The target is a response regulatory domain-containing protein from Roseivirga; the sequence shown may be just one of its domains.

Target sequence: MLIGKQTPLNDTLLEALKIFMPNARLVSPRSFLAPDFMTGHSSAVVFVNLTDLTNEESDILTKLRTQFPGVKIVGMHTFMVPQMKDQILNRGFDAYLSFFDFSDDIEEVLESFGVYS

Its site combines exposed phenylalanines, F79 and F100, with a helical stretch running from P8 to I19 and a mixed patch around T51, H77, M84 and R91.

The starting design is a 92-residue helical minibinder: SRLERGIRRLDPEGVLEEVRKFEGLPGLELIDLLFEIKDIFKEAAKEMPDEEDYRRLDEIMGQVVNLILEMVEEKGDEEAFERFRREVFGNN

A model of the two together, with the target as the first chain:
């Protein structure tokens, strides 16, 4: 699952995610936080486009941790500054990626979660 | 340039206004422009000492990416989109 706005950037990112997770879908932050949110499948890994969030991050993390047990949560920005990695991980994300470095880093991240080898 | 100054000043309206001036370019040149702008953002990020300035810079970069890709979509330029995906994802 990719949590983010309906944008060309996220549409492109979703296509790249489907190479590794064919059933991946894009869900807006508002739709994910809705009380009636339903998923057709358990997600082992959830990607959150942090660039699209204003004040929803804490609520999204809380819902993922309480309602999706064992999920791996990946925070994303458009591009990465190395000092942001520790800050993002300290907020409760299991990994941190950027859109522009996605292809370089994604396999190592998924391998570390035990979902890709 | 006005574009670079807008980026360093964290001015989303000014940056997007400058990018829109390139709307007439062919799709492949718009993709070249996108990656030139990305390099400017990357250099500007090194000068952002705190998380709030970085978040604002990253948000503006995301808006630039979306604006350029929307302009390419309006042209129906699939070759430009494939080039963009290849540059970012290496394989389409």
């Amino acid at each position: 699952m990719l949590i983010g706005k309906q944008t060309p950037l996220n549409d492109t990112l979703l296509e790249a995610l489907k190479i590794f997770m064919p059933n991946a879908r894009l869900v807006s932050p508002r739709s994910f936080l809705a009380p009636d949110f339903m998923t057709g499948h358990s997600s082992a890994v959830v990607f959150v486009n942090l660039t699209d969030l204003t004040n929803e991050e804490s609520d999204i993390l809380t819902k993922l941790r309480t309602q999706f047990p064992g999920v791996k949560i990946v925070g994303m920005h458009t591009f990465m500054v190395p000092q942001m990695k520790d800050q993002i991980l300290n907020r409760g994300f299991d990994a941190y990626l950027s859109f522009f470095d996605f292809s370089d880093d994604i396999e190592e991240v998924l391998e570390s979660f035990g979902v890709y080898s | 340039s006005r574009l670079e100054r807008g980026i360093r000043r964290l001015d989303p309206e000014g940056v997007l206004e400058e990018v829109r001036k390139f709307e007439g370019l062919p799709g492949l040149e718009l993709i070249d422009l996108l990656f030139e702008i990305k390099d400017i953002f990357k250099e500007a990020a090194k000068e952002m000492p705190d998380e709030e300035d970085y978040r604002r810079l990253d948000e503006i970069m995301g808006q630039v990416v979306n604006l350029i890709l929307e302009m390419v979509e309006e042209k129906g330029d699939e070759e430009a989109f494939e080039r963009f995906r290849r540059e970012v994802f290496g394989n389409n």

All structures and binding effects here are computed, and experiments might show otherwise.

Initially, the binder's helix 3 lies against both phenylalanines, helix 4 spans the site from target R91 to P8, and helix 5 covers target T12, A16 and F99. Each variant is made from, and compared with, the best design so far, called the incumbent. Substitutions always refer to the binder.

## Variant 1

L34F, K38R, D58N and E70R together leave predicted binding about the same. Binder D58 hydrogen-bonds to target T51 and the T78 backbone. N58 gives up T51 but bonds to T78 and the F79 backbone, suggesting that a small neutral polar group can also serve. The other three positions keep their partners. The starting design remains the incumbent.

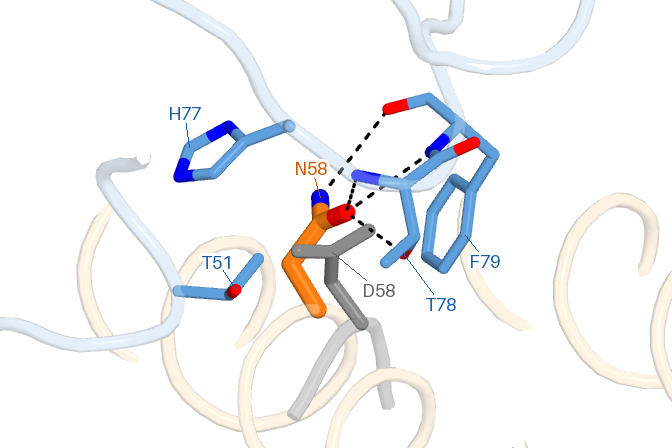
D58N beside target T51, H77, T78 and F79, with the old side chain gray, the new one orange and target residues blue. Here and below, any dashes link polar atoms that lie close in one sampled model; only those that persist from model to model count as bonds in the text.

## Variant 2

L57Y with D58Y is predicted to weaken binding greatly. Binder Y57 still rests on target F79, and Y58 reaches F79 and V81, but the aspartate's side-chain hydrogen bonds are gone. Broader packing apparently cannot replace them, although either tyrosine could contribute to the loss.

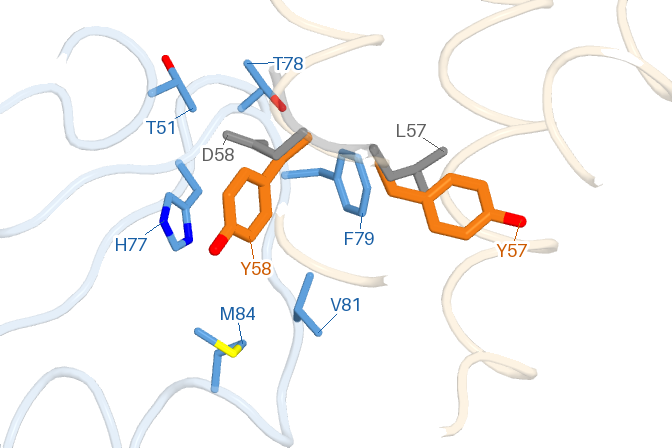
D58Y and L57Y with target T51, H77, T78, F79, V81 and M84.

## Variant 3

Pairing E51V with D58I underperforms badly in silico. Binder V51 keeps target M84 but loses Q87 and the salt bridge to R91. I58 lies against target H77, F79 and V81 without hydrogen bonding. Both changes replace a carboxylate with hydrocarbon, probably leaving polar target groups unsatisfied.

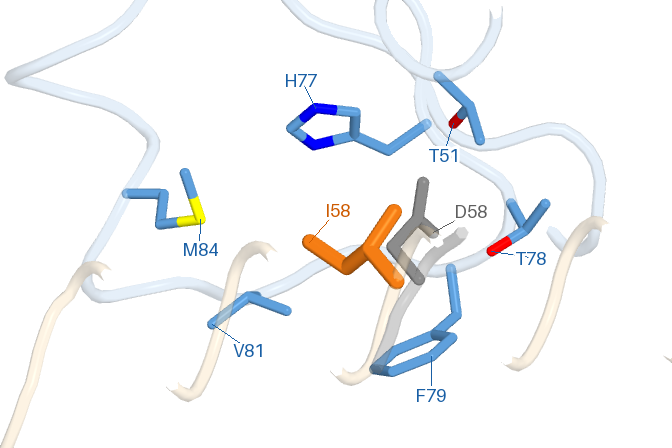
D58I among target T51, H77, T78, F79, V81 and M84.

## Variant 4

The combination F35D, K42R, E70D and F89H is predicted to weaken binding. Binder D35 loses the phenylalanine's contact with target F100, while H89 leaves F99 and F102 for E15 and I19, bonding to the A16 backbone. Positions 42 and 70 make little contact afterward. Reduced cover of the target's aromatic rings is a plausible cause.

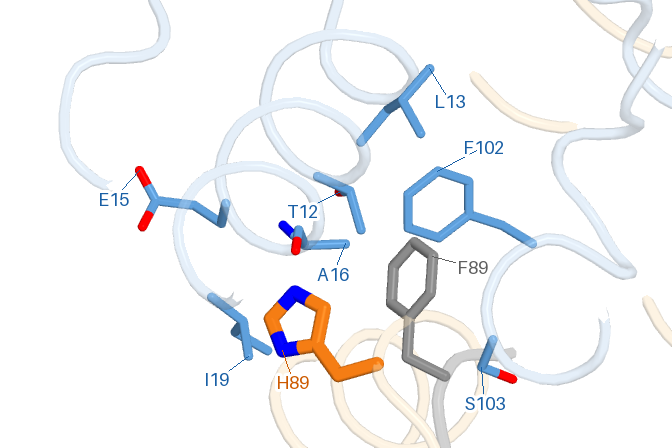
F89H near target T12, E15, A16, I19 and F102.

## Variant 5

Predicted binding weakens sharply with F35E and N66Q. Binder position 35 again parts from target F100. N66 touches target T7 and P8 and hydrogen-bonds to the L9 backbone, whereas Q66 retains only P8. Glutamine offers the same amide one carbon farther out, which may spoil the geometry.

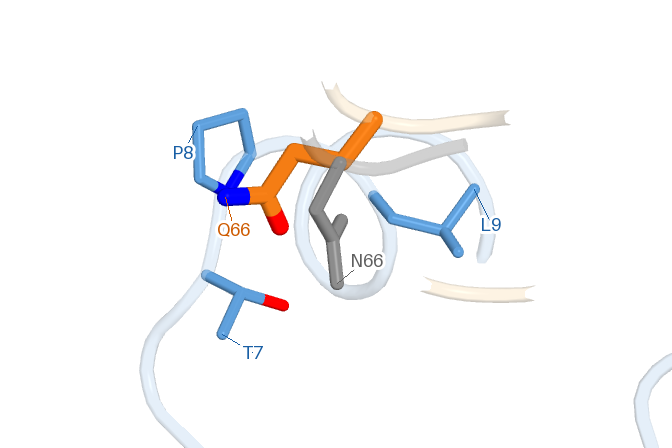
N66Q beside target T7, P8 and L9.

## Variant 6

F41E combined with D58Y underperforms in silico. Binder E41 still meets target F79, but offers a charged chain in place of an aromatic ring. Y58 spreads as far as target M84 yet makes no hydrogen bonds, again suggesting that bulk is a poor exchange for polar pairing.

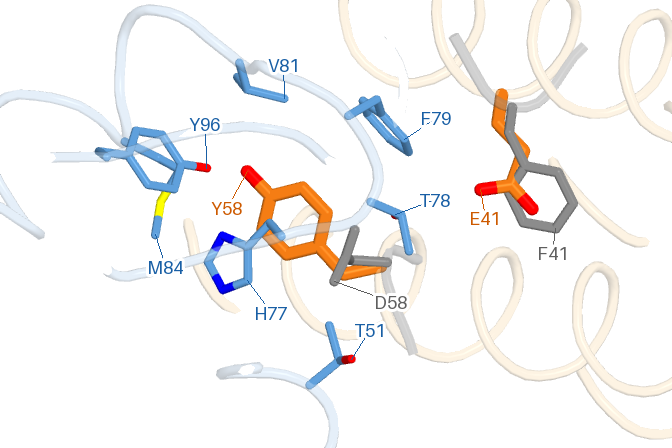
D58Y and F41E with target T51, H77, T78, F79, V81 and M84.

## Variant 7

Together, M61R, N66T, E73I and R85K are predicted to weaken binding severely. No reliable bound arrangement emerges, so new contacts cannot be described. In the incumbent, binder M61 nestles against target T78, F79 and F100, an unpromising place for arginine's charge. Replacing N66 may add to the damage.

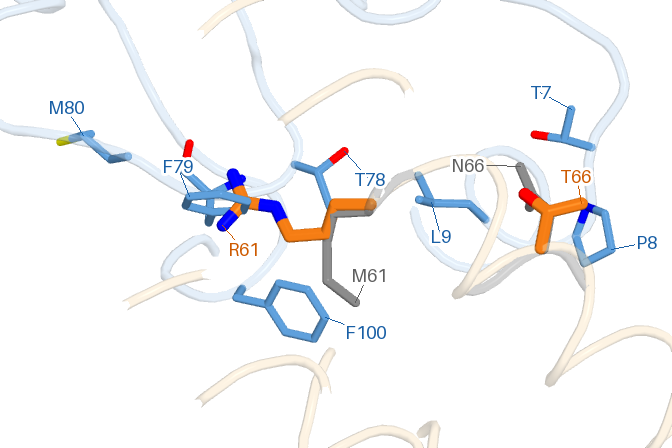
M61R and N66T, laid onto the earlier design's pose, near target P8, L9, T78, F79 and F100.

## Variant 8

Y54V, L57Y, R85H and F89Y underperform the incumbent in silico. Binder Y54 touches target H77, F79, V81 and M84, and hydrogen-bonds to Y96 and the F79 backbone; valine keeps only V81. Y57 merely grazes target F79, and H85 stays on T12. New hydrogen bonds from Y89 to target T12 and the L13 backbone seem insufficient compensation.

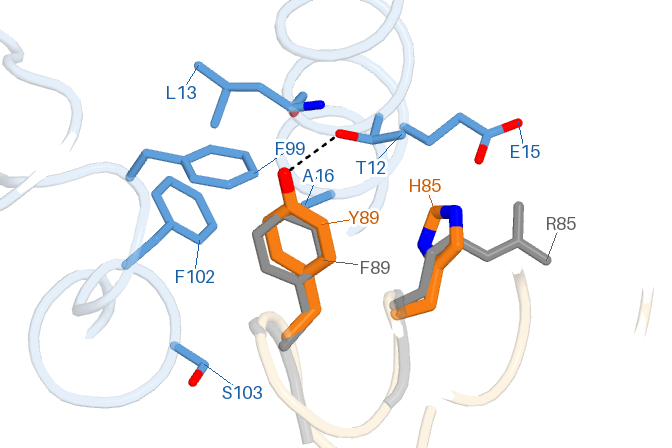
F89Y and R85H around target T12, L13, A16, F99 and F102.

## Variant 9

With N66G and L69S, the model predicts weaker binding. Neither shortened binder residue holds a lasting contact, so their packing against target P8 and the bond to the L9 backbone disappear. Binder helix 5 also loses some contact with target T12, suggesting that this whole end loosens.

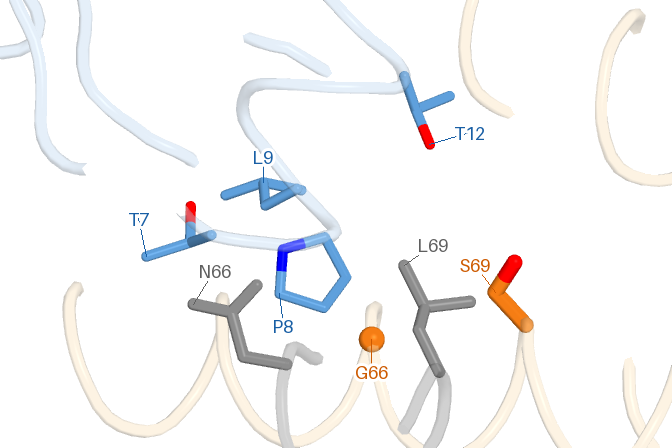
N66G and L69S facing target T7, P8, L9 and T12.

## Variant 10

M61I plus L69H underperforms in silico. Binder I61 still touches target T78, F79 and F100, and H69 still touches P8, so their contacts do not explain the result. Isoleucine's branch near the backbone may alter the fit, as binder F41 and N66 lose target F79 and T7, respectively.

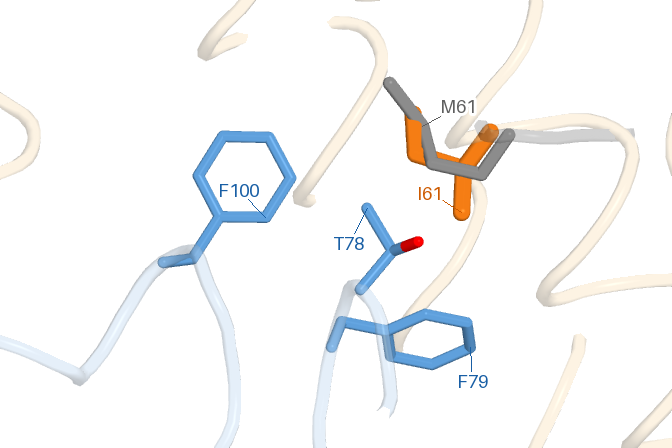
M61I against target T78, F79 and F100.

## Variant 11

The set K38F, E51L, L69Q and E73K is predicted to weaken binding. Binder F38 adds target F79 to its F100 contact, and Q69 gains hydrogen bonds to T12 and the L9 backbone. However, K73 leaves target P8, and L51 loses Q87 and the R91 salt bridge. As with valine, a hydrophobic residue at binder position 51 may sacrifice useful charge pairing.

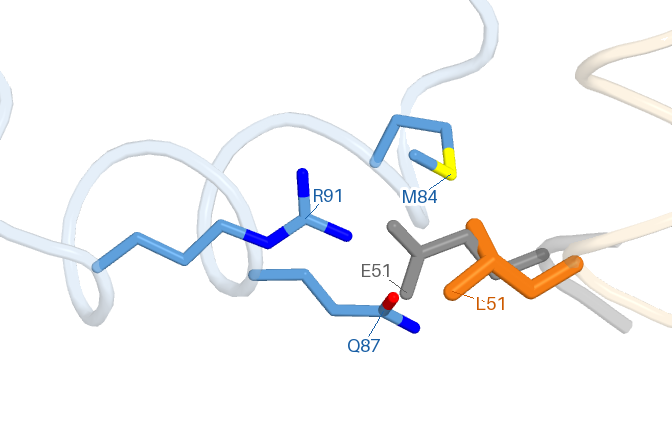
E51L near target M84, Q87 and R91.

## Variant 12

F35L and Y54R give a design that underperforms in silico. Binder L35, though hydrophobic, no longer holds target F100. R54, like valine before it, retains only target V81, so length and hydrogen-bond donors alone do not appear to reproduce tyrosine's fit.

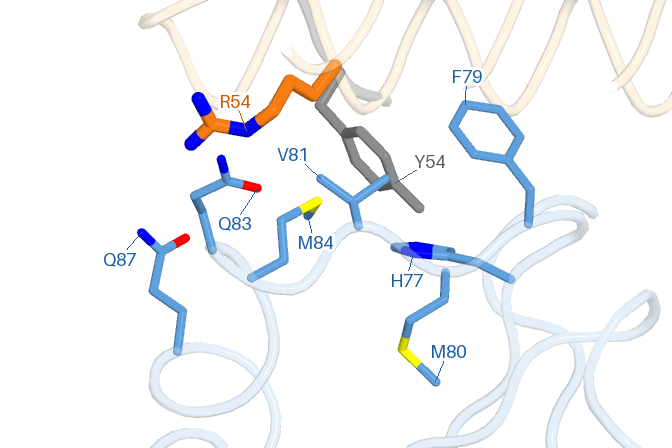
Y54R beside target H77, F79, V81 and M84.

## Variant 13

Predicted binding is essentially unchanged by R9S, P12A, A45E and P49D. Binder positions 9 and 12 lie away from the target, position 49 loses only a glancing contact with target Q83, and E45 preserves contact with F79. These peripheral positions seem tolerant, but the substitutions are not kept.

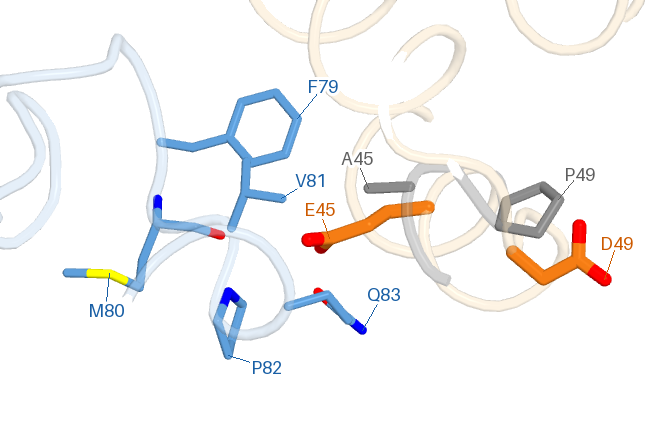
A45E and P49D near target F79, M80, V81 and Q83.

## Variant 14

V65D alongside N66Q underperforms drastically in silico. The model finds no dependable pose. Binder V65 ordinarily sits against target L9 and F100, where a carboxylate would probably be costly to bury. N66Q recurs in a large loss, though again with a partner that could be responsible.

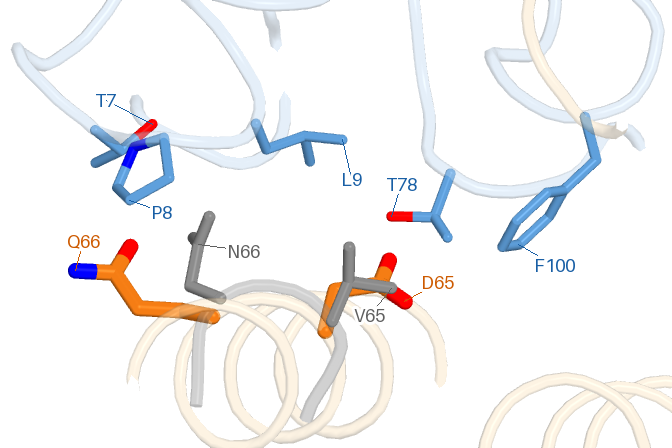
N66Q and V65D with target T7, P8, L9 and F100.

## Variant 15

Introducing L69N and V88S is predicted to weaken binding substantially. Binder N69 remains on target P8, while S88 keeps F99 but loses F100 and the backbone hydrogen bond to S103. Both substitutions put small polar groups against nonpolar rings, which likely reward hydrocarbon contact.

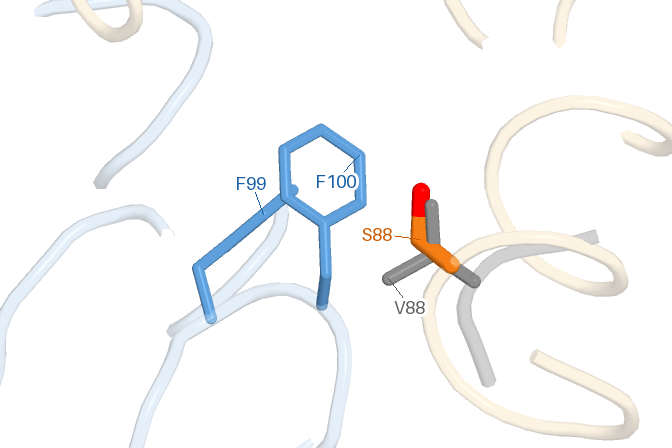
V88S beside target F99 and F100.

## Variant 16

M61L, V65T, E70D and E87K together outperform the incumbent in silico. Binder L61 keeps target T78, F79 and F100, perhaps fitting them better than methionine or isoleucine. T65, similar to valine in shape, retains target L9 but not F100. D70 only brushes P8, and K87 makes no lasting contact.

Elsewhere, binder Y54 gains a hydrogen bond to target H77, and K42 and D58 settle against F79 as F41 leaves it. No single substitution can be credited, and all four pass into the new incumbent.

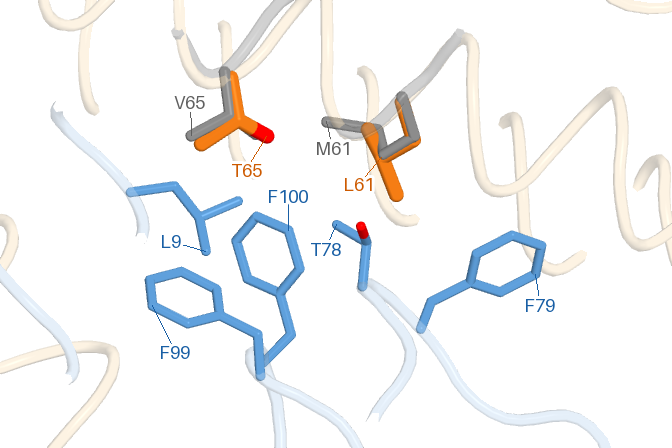
M61L and V65T with target L9, T78, F79, F99 and F100.

## Variant 17

Adding M48F and G90F is predicted to strengthen binding further. Binder F48 gains only a faint contact with target Q83, and F90, like the glycine, skims S103. Direct contacts do not explain the gain; an effect on the binder's own structure is possible. Both substitutions join the incumbent.

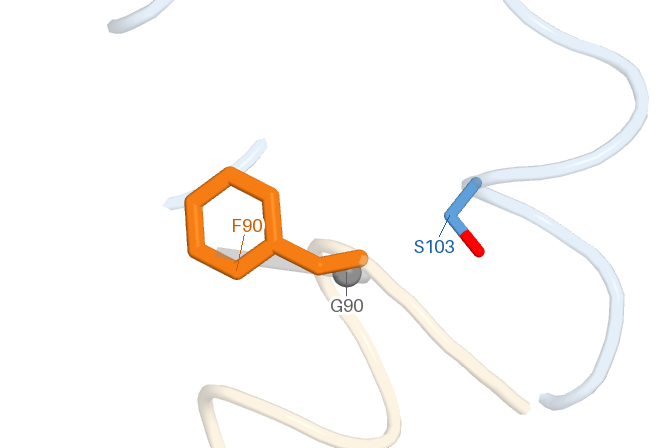
G90F near target S103.

## Variant 18

Against this incumbent, K42H with L57E underperforms in silico. Binder K42 lays its chain along target F79 and forms a salt bridge with D101; the shorter, mostly neutral histidine does neither. E57 stays on F79 but brings charge to the ring, and binder D58 loses its F79 contacts. Either substitution could account for the decline.

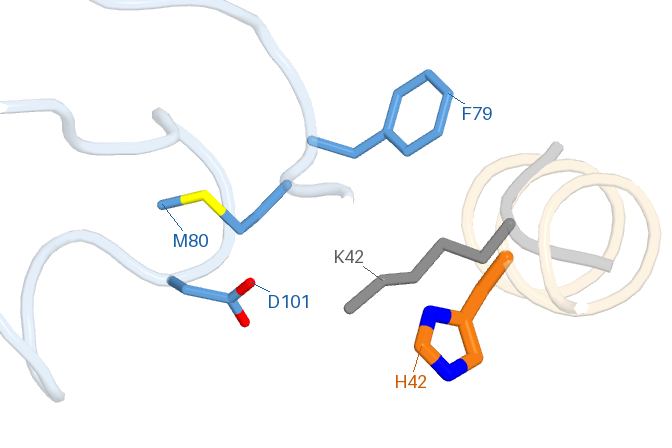
K42H beside target F79, M80 and D101.

## What the target asks of a binder

The best design overall is variant 17, which carries M48F, M61L, V65T, E70D, E87K and G90F. It outperforms the start in silico, and its interface is predicted with confidence.

Final sequence: SRLERGIRRLDPEGVLEEVRKFEGLPGLELIDLLFEIKDIFKEAAKEFPDEEDYRRLDEILGQVTNLILDMVEEKGDEEAFERFRRKVFFNN

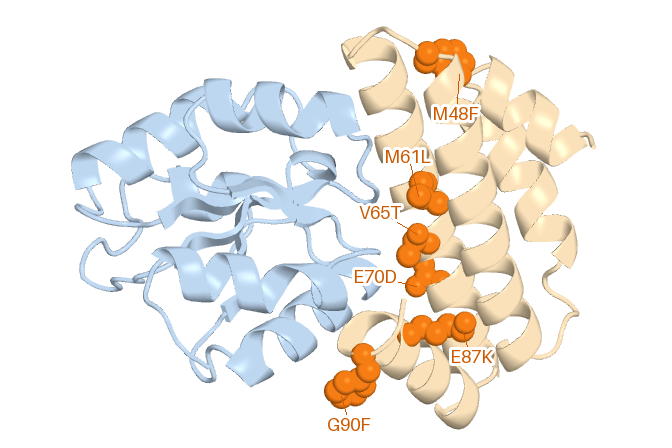
The final complex, with the target pale blue, the binder pale orange and side chains that differ from the start as orange spheres.

Because substitutions came in groups, preferences at individual positions are inferences. The predictions favor nonpolar cover for the target's rings: binder F35 against F100, L57 against F79, L61 against both, L69 against P8 and V88 against F99. Valine or threonine suits binder position 65, beside target L9.

Around that packing, they favor precisely placed polar groups. These are tyrosine at binder position 54 for target H77 and Y96, aspartate or asparagine at 58 for the T78 and F79 backbone, and asparagine at 66 for the L9 backbone. Binder E51 and K42 supply opposite charges for target R91 and D101.

The predictions disfavor charge at binder positions 35, 61 and 65, bulky or hydrophobic replacements at 58, small polar residues at 69 and 88, and extra packing bought at the expense of these hydrogen bonds and salt bridges.